The target was a protein-tyrosine-phosphatase from Vibrio, possibly a single domain of it.

Target sequence: MEKPSRPLTFKGRSTSNQTAKVPNKGGRKPRVLFLCDGKSAWSGLAASILKEKAGSFFDIYAATCNHSDHTTKKLLKKVDMESISCVEAMQLSSCNHLNYDYLIALTPSALANTKALPLHDKFIPWNIEDESYPERQINEQLNYLLSLYLYQ

Starting minibinder sequence: SDEEDDEIIDHMTLDDVDDIDDPDLAARLAAKIKRRSFRALARLQELRAKQDPSPANQAAIEETKAARDRYLDLFFKTMARLNELEAAQQ

Predicted starting complex, target first:
Amino acid sequence: MEKPSRPLTFKGRSTSNQTAKVPNKGGRKPRVLFLCDGKSAWSGLAASILKEKAGSFFDIYAATCNHSDHTTKKLLKKVDMESISCVEAMQLSSCNHLNYDYLIALTPSALANTKALPLHDKFIPWNIEDESYPERQINEQLNYLLSLYLYQ
Amino acid sequence: SDEEDDEIIDHMTLDDVDDIDDPDLAARLAAKIKRRSFRALARLQELRAKQDPSPANQAAIEETKAARDRYLDLFFKTMARLNELEAAQQ
């Protein structure tokens, strides 16, 4: 009869209570900004992976603080993830006016050249350092973030 | 049945989610998957709190991480599928 302390069935409380106890059910999606320094497409990679995992539950943005010639599409090809939808990073100035629920810095250098960060509720420094397998570290960090999000 | 739902989850892949056509099934599965993810997270915290560097404990940590990760991916995809099915009922 009882689900976990949060009723999660489709029917009402047992009635049939909803399984859709994600924090944004019935409200706006949380906004997530991934920020990198533009020497890589890591912010776009992180955004693309989150979109694949949970894209209907988040408003997802990727940005760089500098102009970048690196594209998410090329990085997805390099890491054998061409099948997922690509999120290209924009200049931070193009999305700096929004309020973010999560601001995620992929590296310390993402902050070094930034004059001001947009308003945000939570700042999360990932400090990704493995240039050979960034998708593995990003995937681990996203799974940890998603577990914390569900527990909140 | 409850046992049938557990059997589905035990063998379920992400691709299998696309084949769910019954929103009541999707909702039941999502609820069970979420509970499994929470149990895996709790077990992971317990194993880490031991601070036991043995190979057996490290293997248990890795297994529990993999289970949590699998259930998270299944949960979000099943919930997205449920939302699709509910929208189609409009």

All structures and outcomes here were predicted, with no affinity measurements behind them.

## Variant 1: D15E

D15E left predicted affinity essentially unchanged. Neither Asp nor Glu at this helix 2 position made steady contact with the target. The pose shifted, and binder Lys34 lost its hydrogen bond to the backbone of target Lys21. The starting design remained the parent sequence.

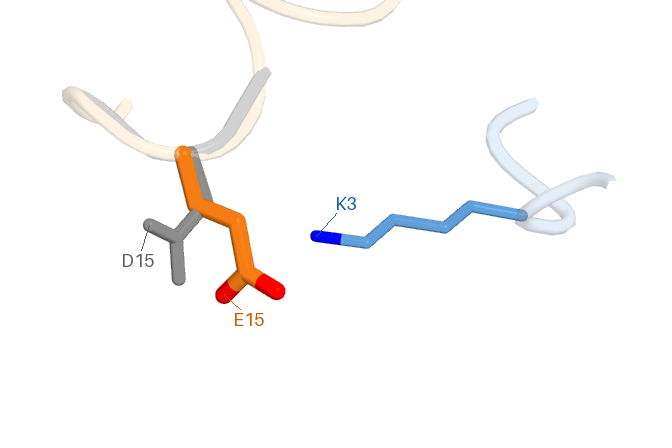
D15E near target Lys3, with the old binder overlaid on the new pose (old side chain gray, new orange, target residues blue). The close-ups each come from a single predicted structure, whose polar contacts are dashed; a bond that most other predictions lack is treated as absent in the text.

## Variant 2: L41Q, M79S, N83E, Q89L

Together, L41Q, M79S, N83E and Q89L gave a predicted gain. In helix 3, Leu41 had grazed target Ser147, whereas Gln41 rested against target Tyr151. In helix 4, Met79 had leaned on target Phe57, while the smaller, polar Ser79 hydrogen-bonded to the backbone of target Ala20. Binder position 83 stayed in light contact, and position 89 had no steady partner.

The shifted pose added packing around target Ala20 and Lys21 but lost backbone-mediated hydrogen bonds to target Lys21 and Tyr151. No substitution could be credited alone, and all four entered the parent sequence.

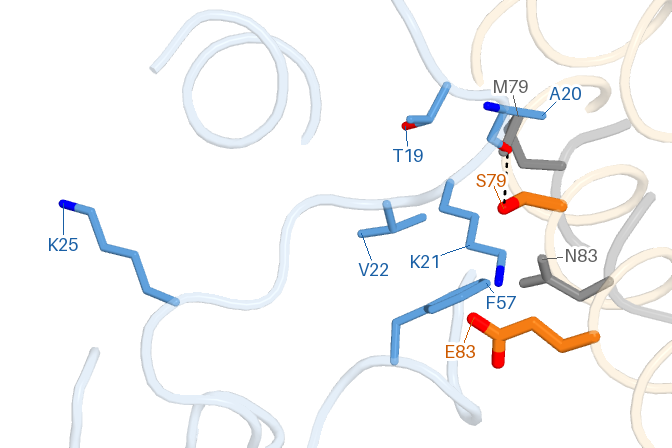
M79S and N83E with target Thr19, Ala20, Lys21, Val22, Lys25 and Phe57.

## Variant 3: Q41K

Q41K ranked far lower than the parent sequence. Binder Lys41 still met target Tyr151, as Gln41 had, but the pose moved, separating binder Ala30 and Phe75 from target Ala20, and binder Phe38 from target Leu150. The added charge may have favored a poorer fit, despite some new contacts.

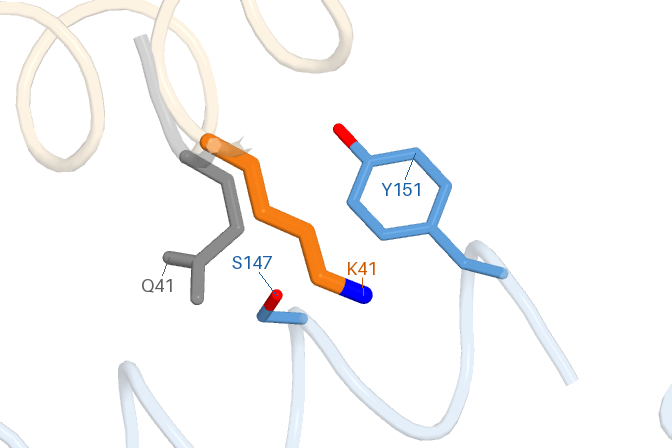
Q41K beside target Ser147 and Tyr151.

## Variant 4: D73N

D73N was expected to enhance affinity and was carried forward. In helix 4, Asp73 had formed a salt bridge with target Lys53, whereas Asn73 hydrogen-bonded to both Lys53 and Asn143 of the target. An amide can donate as well as accept hydrogen bonds, which may have suited this pair. Binder Asp69 lost its own bond to target Asn143, while binder Arg68 and Leu72 gained contact with target Tyr151 and Leu150, respectively.

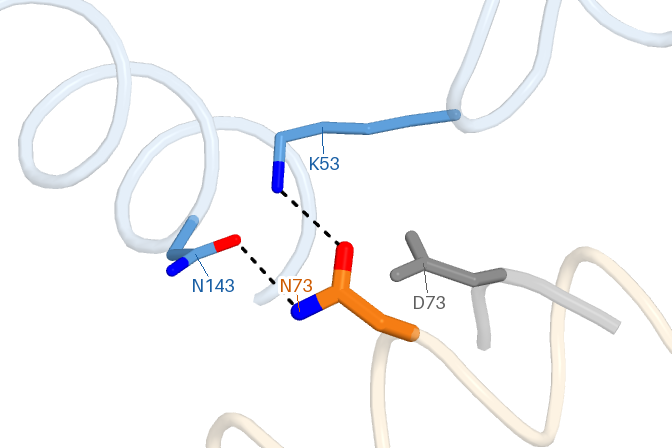
D73N with target Lys53 and Asn143.

## Variant 5: R68Y

R68Y brought a large predicted loss. Arg68, in helix 4, had lain against target Tyr151. With tyrosine there, the binder could not be placed reliably, leaving no new contacts to explain the result.

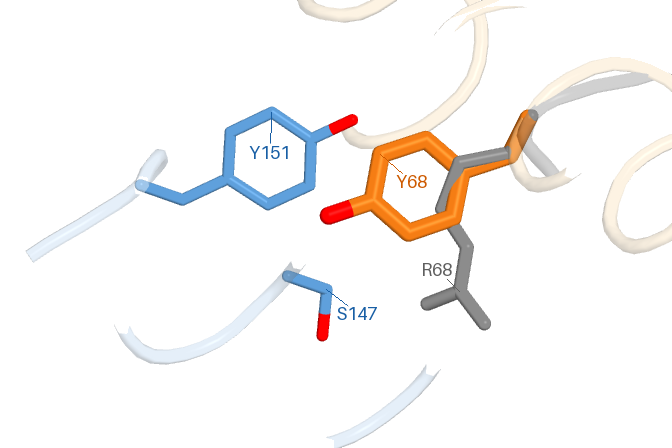
R68Y overlaid on the earlier pose, near target Ser147 and Tyr151.

## Variant 6: A30I, R68A, N73L, E83H

The combination of A30I, R68A, N73L and E83H was expected to reduce affinity sharply. Binder Ala68 lost the arginine's contact with target Tyr151. Binder Leu73 touched target Lys53 but could not supply the asparagine's hydrogen bonds. As the pose shifted, binder position 30 moved from target Ala20 to Val22, and binder His83 reached target Val22 and Lys25 in addition to Phe57. The lost interactions may have outweighed the added packing, though no single cause was isolated.

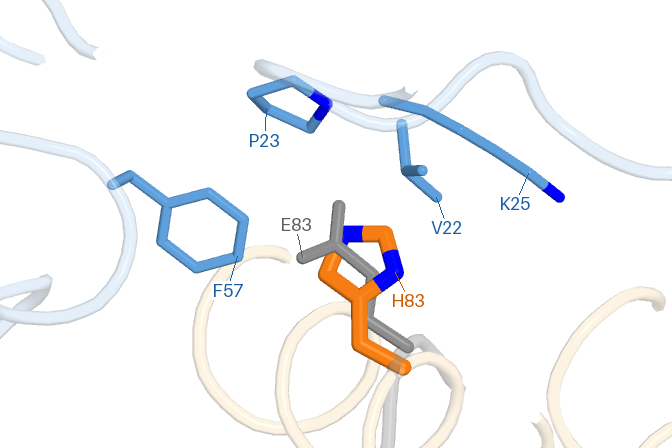
E83H with target Val22, Pro23, Lys25 and Phe57, the old binder overlaid on the new pose.

## Variant 7: D69A

With D69A, the design ranked far lower. Asp69 had sat against target Asn143 from helix 4, and the alanine variant had no dependable binding pose. Removing a polar group beside the target's amide was a possible cause.

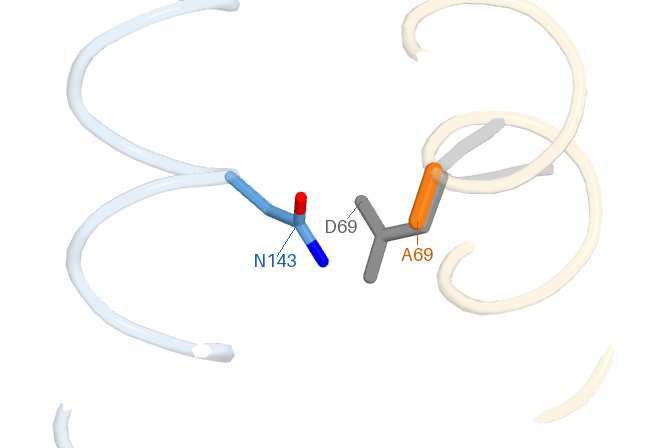
D69A overlaid on the earlier pose, beside target Asn143.

## Variant 8: D69V

A large predicted loss followed D69V. Valine put a branched, nonpolar group where binder Asp69 had met target Asn143, and the complex was again uncertain. Since it offered more bulk than alanine without rescuing the design, polarity or charge probably mattered here.

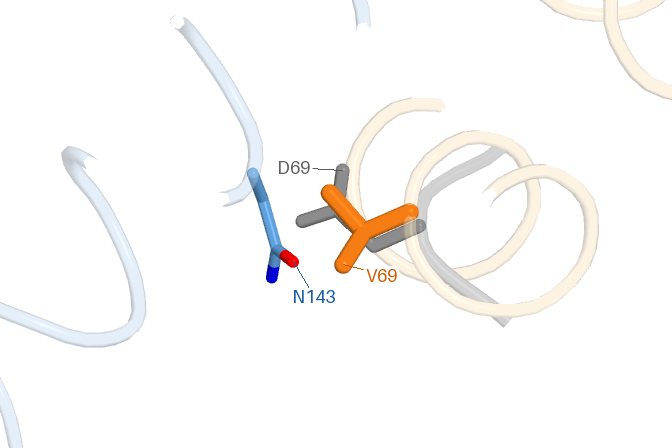
D69V overlaid on the earlier pose, beside target Asn143.

## Variant 9: F38V, K65Y, R68S, D69H

The variant carrying F38V, K65Y, R68S and D69H ranked far lower. In helix 3, the smaller Val38 kept target Tyr151 but lost Leu150. In helix 4, Tyr65 only brushed target Glu140, where lysine had made a salt bridge, and Ser68 scarcely reached target Tyr151. Binder His69 gained a hydrogen bond to target Asn143 as binder Asn73 lost its own. Reduced packing and charge pairing may both have contributed.

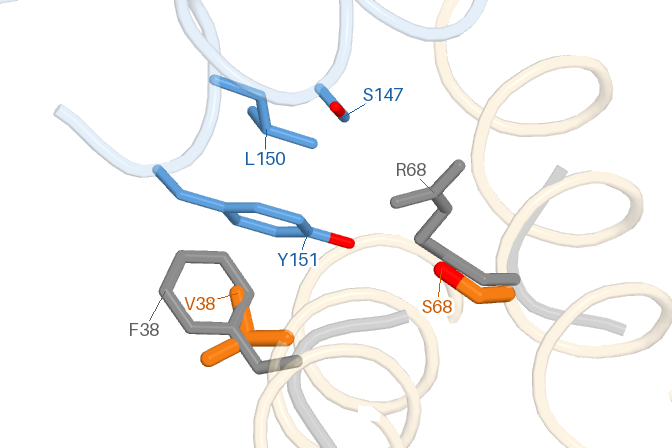
F38V and R68S with target Ser147, Leu150 and Tyr151.

## Variant 10: F76V

F76V was expected to reduce affinity greatly. From helix 4, Phe76 had nestled among target Val22, Ala54, Phe57 and Leu146. Valine was probably too short to fill this hydrophobic patch, and no reliable pose emerged.

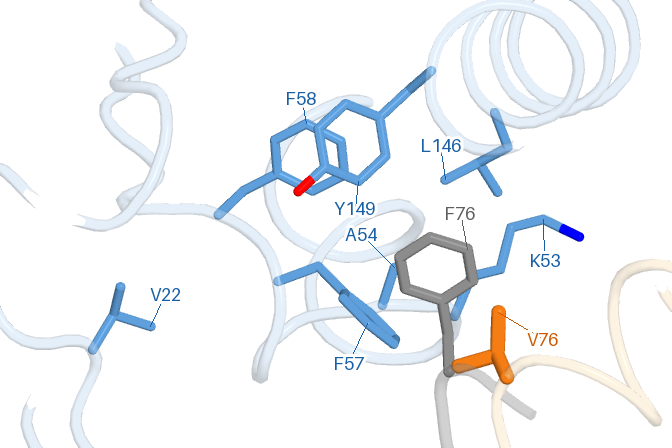
F76V with target residues including Val22, Ala54, Phe57 and Leu146.

## Variant 11: A31P

A31P produced a large predicted loss. Binder Ala31 had touched target Thr19, while proline held no steady contact. The pose shifted, and packing against target Ala20 and Lys21 was also lost. Proline lacks the backbone NH used in helical hydrogen bonding, so it may have disturbed helix 3.

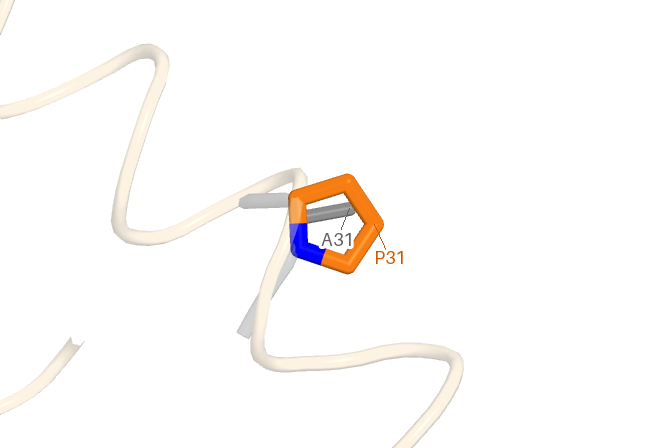
A31P, with the old binder overlaid on the new pose.

## Variant 12: K34N

K34N ranked far lower. In the parent sequence, Lys34 of helix 3 hydrogen-bonded to the backbone of target Lys21. The shorter, neutral asparagine may have been unable to reach that loop, although the variant's placement was too uncertain to confirm this.

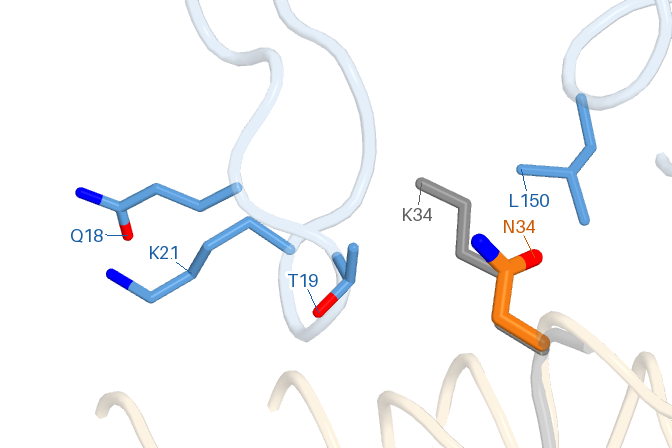
K34N overlaid on the earlier pose, near target Gln18, Thr19, Lys21 and Leu150.

## Variant 13: D15E, A30I, K34L, E84A

Combining D15E, A30I, K34L and E84A led to a steep predicted loss, with no trustworthy pose. Binder Asp15 and Glu84 had lacked steady target contacts, and D15E alone had been neutral earlier. The likelier causes were Leu34, whose side chain could not hydrogen-bond to target Lys21, and the bulk of Ile30 where alanine had met target Ala20.

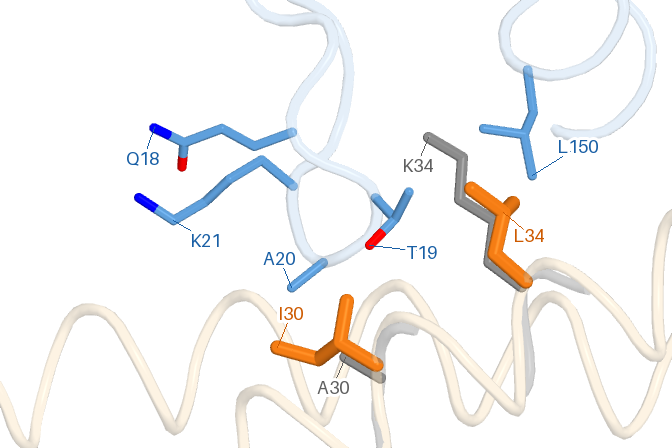
K34L and A30I overlaid on the earlier pose, near target Gln18 to Lys21 and Leu150.

## Variant 14: F76L

F76L was expected to reduce affinity substantially. Leucine kept binder position 76 hydrophobic, yet the complex could not be modelled with confidence. The patch around target Phe57 and Leu146 seemed to need the size or flat aromatic face of phenylalanine.

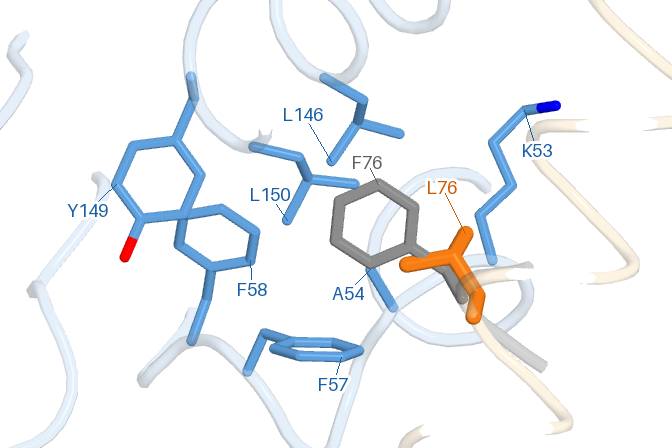
F76L with target residues including Ala54, Phe57, Leu146, Tyr149 and Leu150.

## Variant 15: F76S

F76S ranked far lower and gave no dependable pose. A small hydroxyl-bearing side chain replaced the ring that had met target Val22, Ala54, Phe57 and Leu146. As with valine and leucine, the patch was probably left poorly filled.

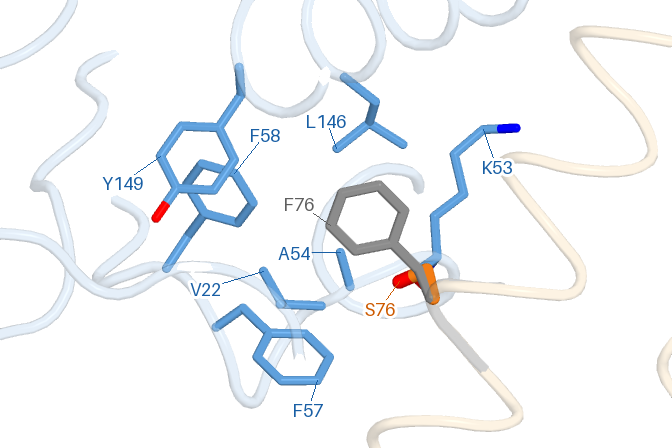
F76S overlaid on the earlier pose, with target residues including Val22, Ala54, Phe57 and Leu146.

## Variant 16: R68W

R68W yielded a predicted gain and joined the parent sequence. Binder Arg68 had contacted target Tyr151, whereas Trp68 lay against target Asn143 and Tyr144 and hydrogen-bonded to Ser147. In the shifted pose, binder Arg48 gained a salt bridge to target Glu140 and a hydrogen bond to Tyr144, and binder Lys34 met target Leu150. Binder Ser37 and Gln41 gave up contacts with target Tyr151.

Given the loss with tyrosine, aromatic character alone was an unlikely explanation. The indole's broader face and the position of its NH may have made the difference.

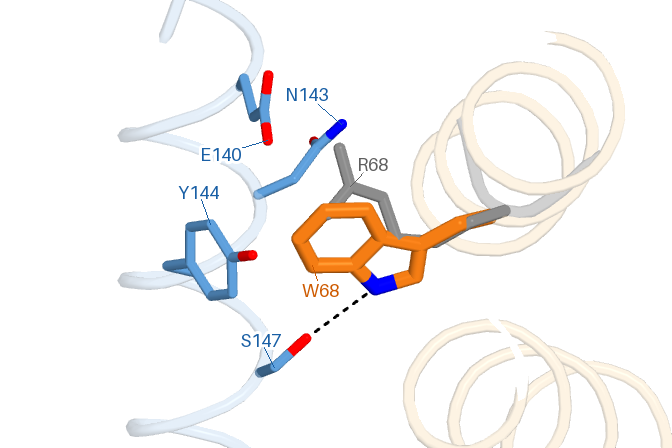
R68W with target Glu140, Asn143, Tyr144 and Ser147, the old binder overlaid on the new pose.

## Variant 17: F38K

F38K ranked about level with the parent sequence and was not kept. Binder Lys38 retained the phenylalanine's contact with target Tyr151 but not Leu150. New interactions from binder Lys34 and Ser37 to target Tyr151 may have compensated as the pose moved.

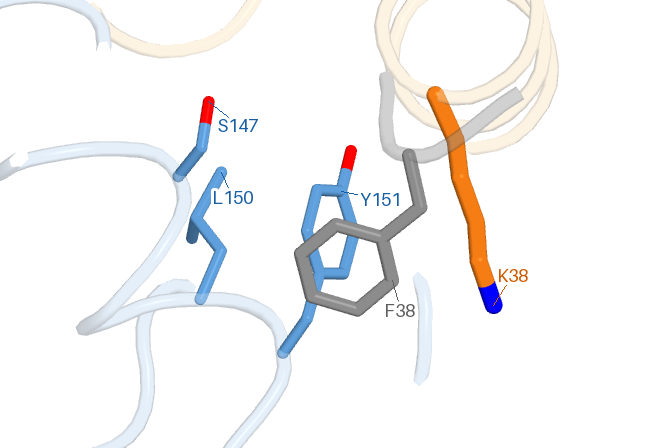
F38K beside target Ser147, Leu150 and Tyr151.

## Variant 18: D15M

No appreciable change in affinity was predicted for D15M, so the parent sequence stood. The pose shifted, but neither side chain engaged the target steadily from helix 2, consistent with a position outside the interface.

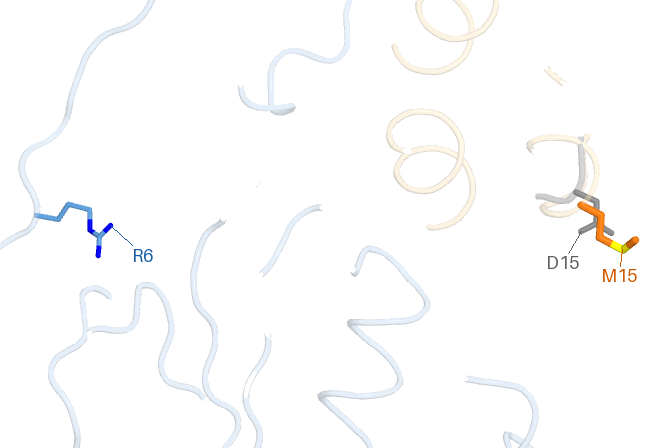
D15M near target Arg6.

## The final design

The best design was variant 16, carrying L41Q, R68W, D73N, M79S, N83E and Q89L. It ranked far higher than the start, and its interface was predicted with confidence.

Final sequence: SDEEDDEIIDHMTLDDVDDIDDPDLAARLAAKIKRRSFRAQARLQELRAKQDPSPANQAAIEETKAAWDRYLNLFFKTSARLEELEAALQ

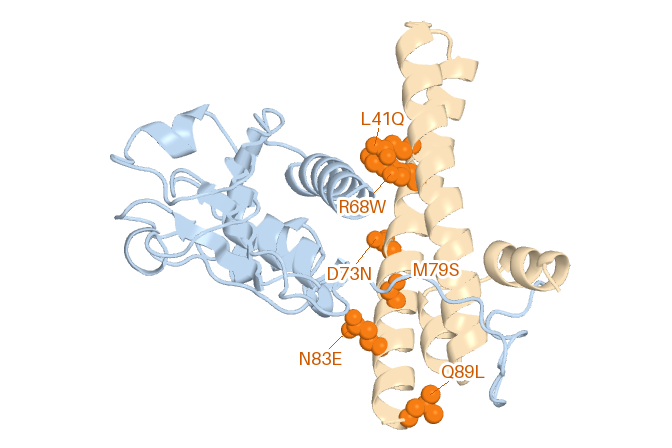
The final complex, with the target pale blue, the binder pale orange and side chains that differ from the start as orange spheres.

## What the predictions favored

Binder helices 3 and 4 carried the interface. The predictions favored phenylalanine at binder position 76, which ended up among target Ala54, Phe57, Leu146, Tyr149 and Leu150, and tryptophan at 68, against target Asn143, Tyr144 and Ser147.

Around these rings they favored polar partners: binder Asp69 and Asn73 toward target Lys53 and Asn143, and binder Gln41 toward target Ser147. Binder Arg48 and Lys65 supplied positive charge opposite target Glu140, though neither was tested alone. The long Lys34 was preferred to asparagine, while binder position 15 tolerated change and position 38 accepted lysine.

The changes to avoid, by these predictions, were smaller side chains at binder position 76, alanine or valine at 69, tyrosine at 68, lysine at 41 and proline at 31.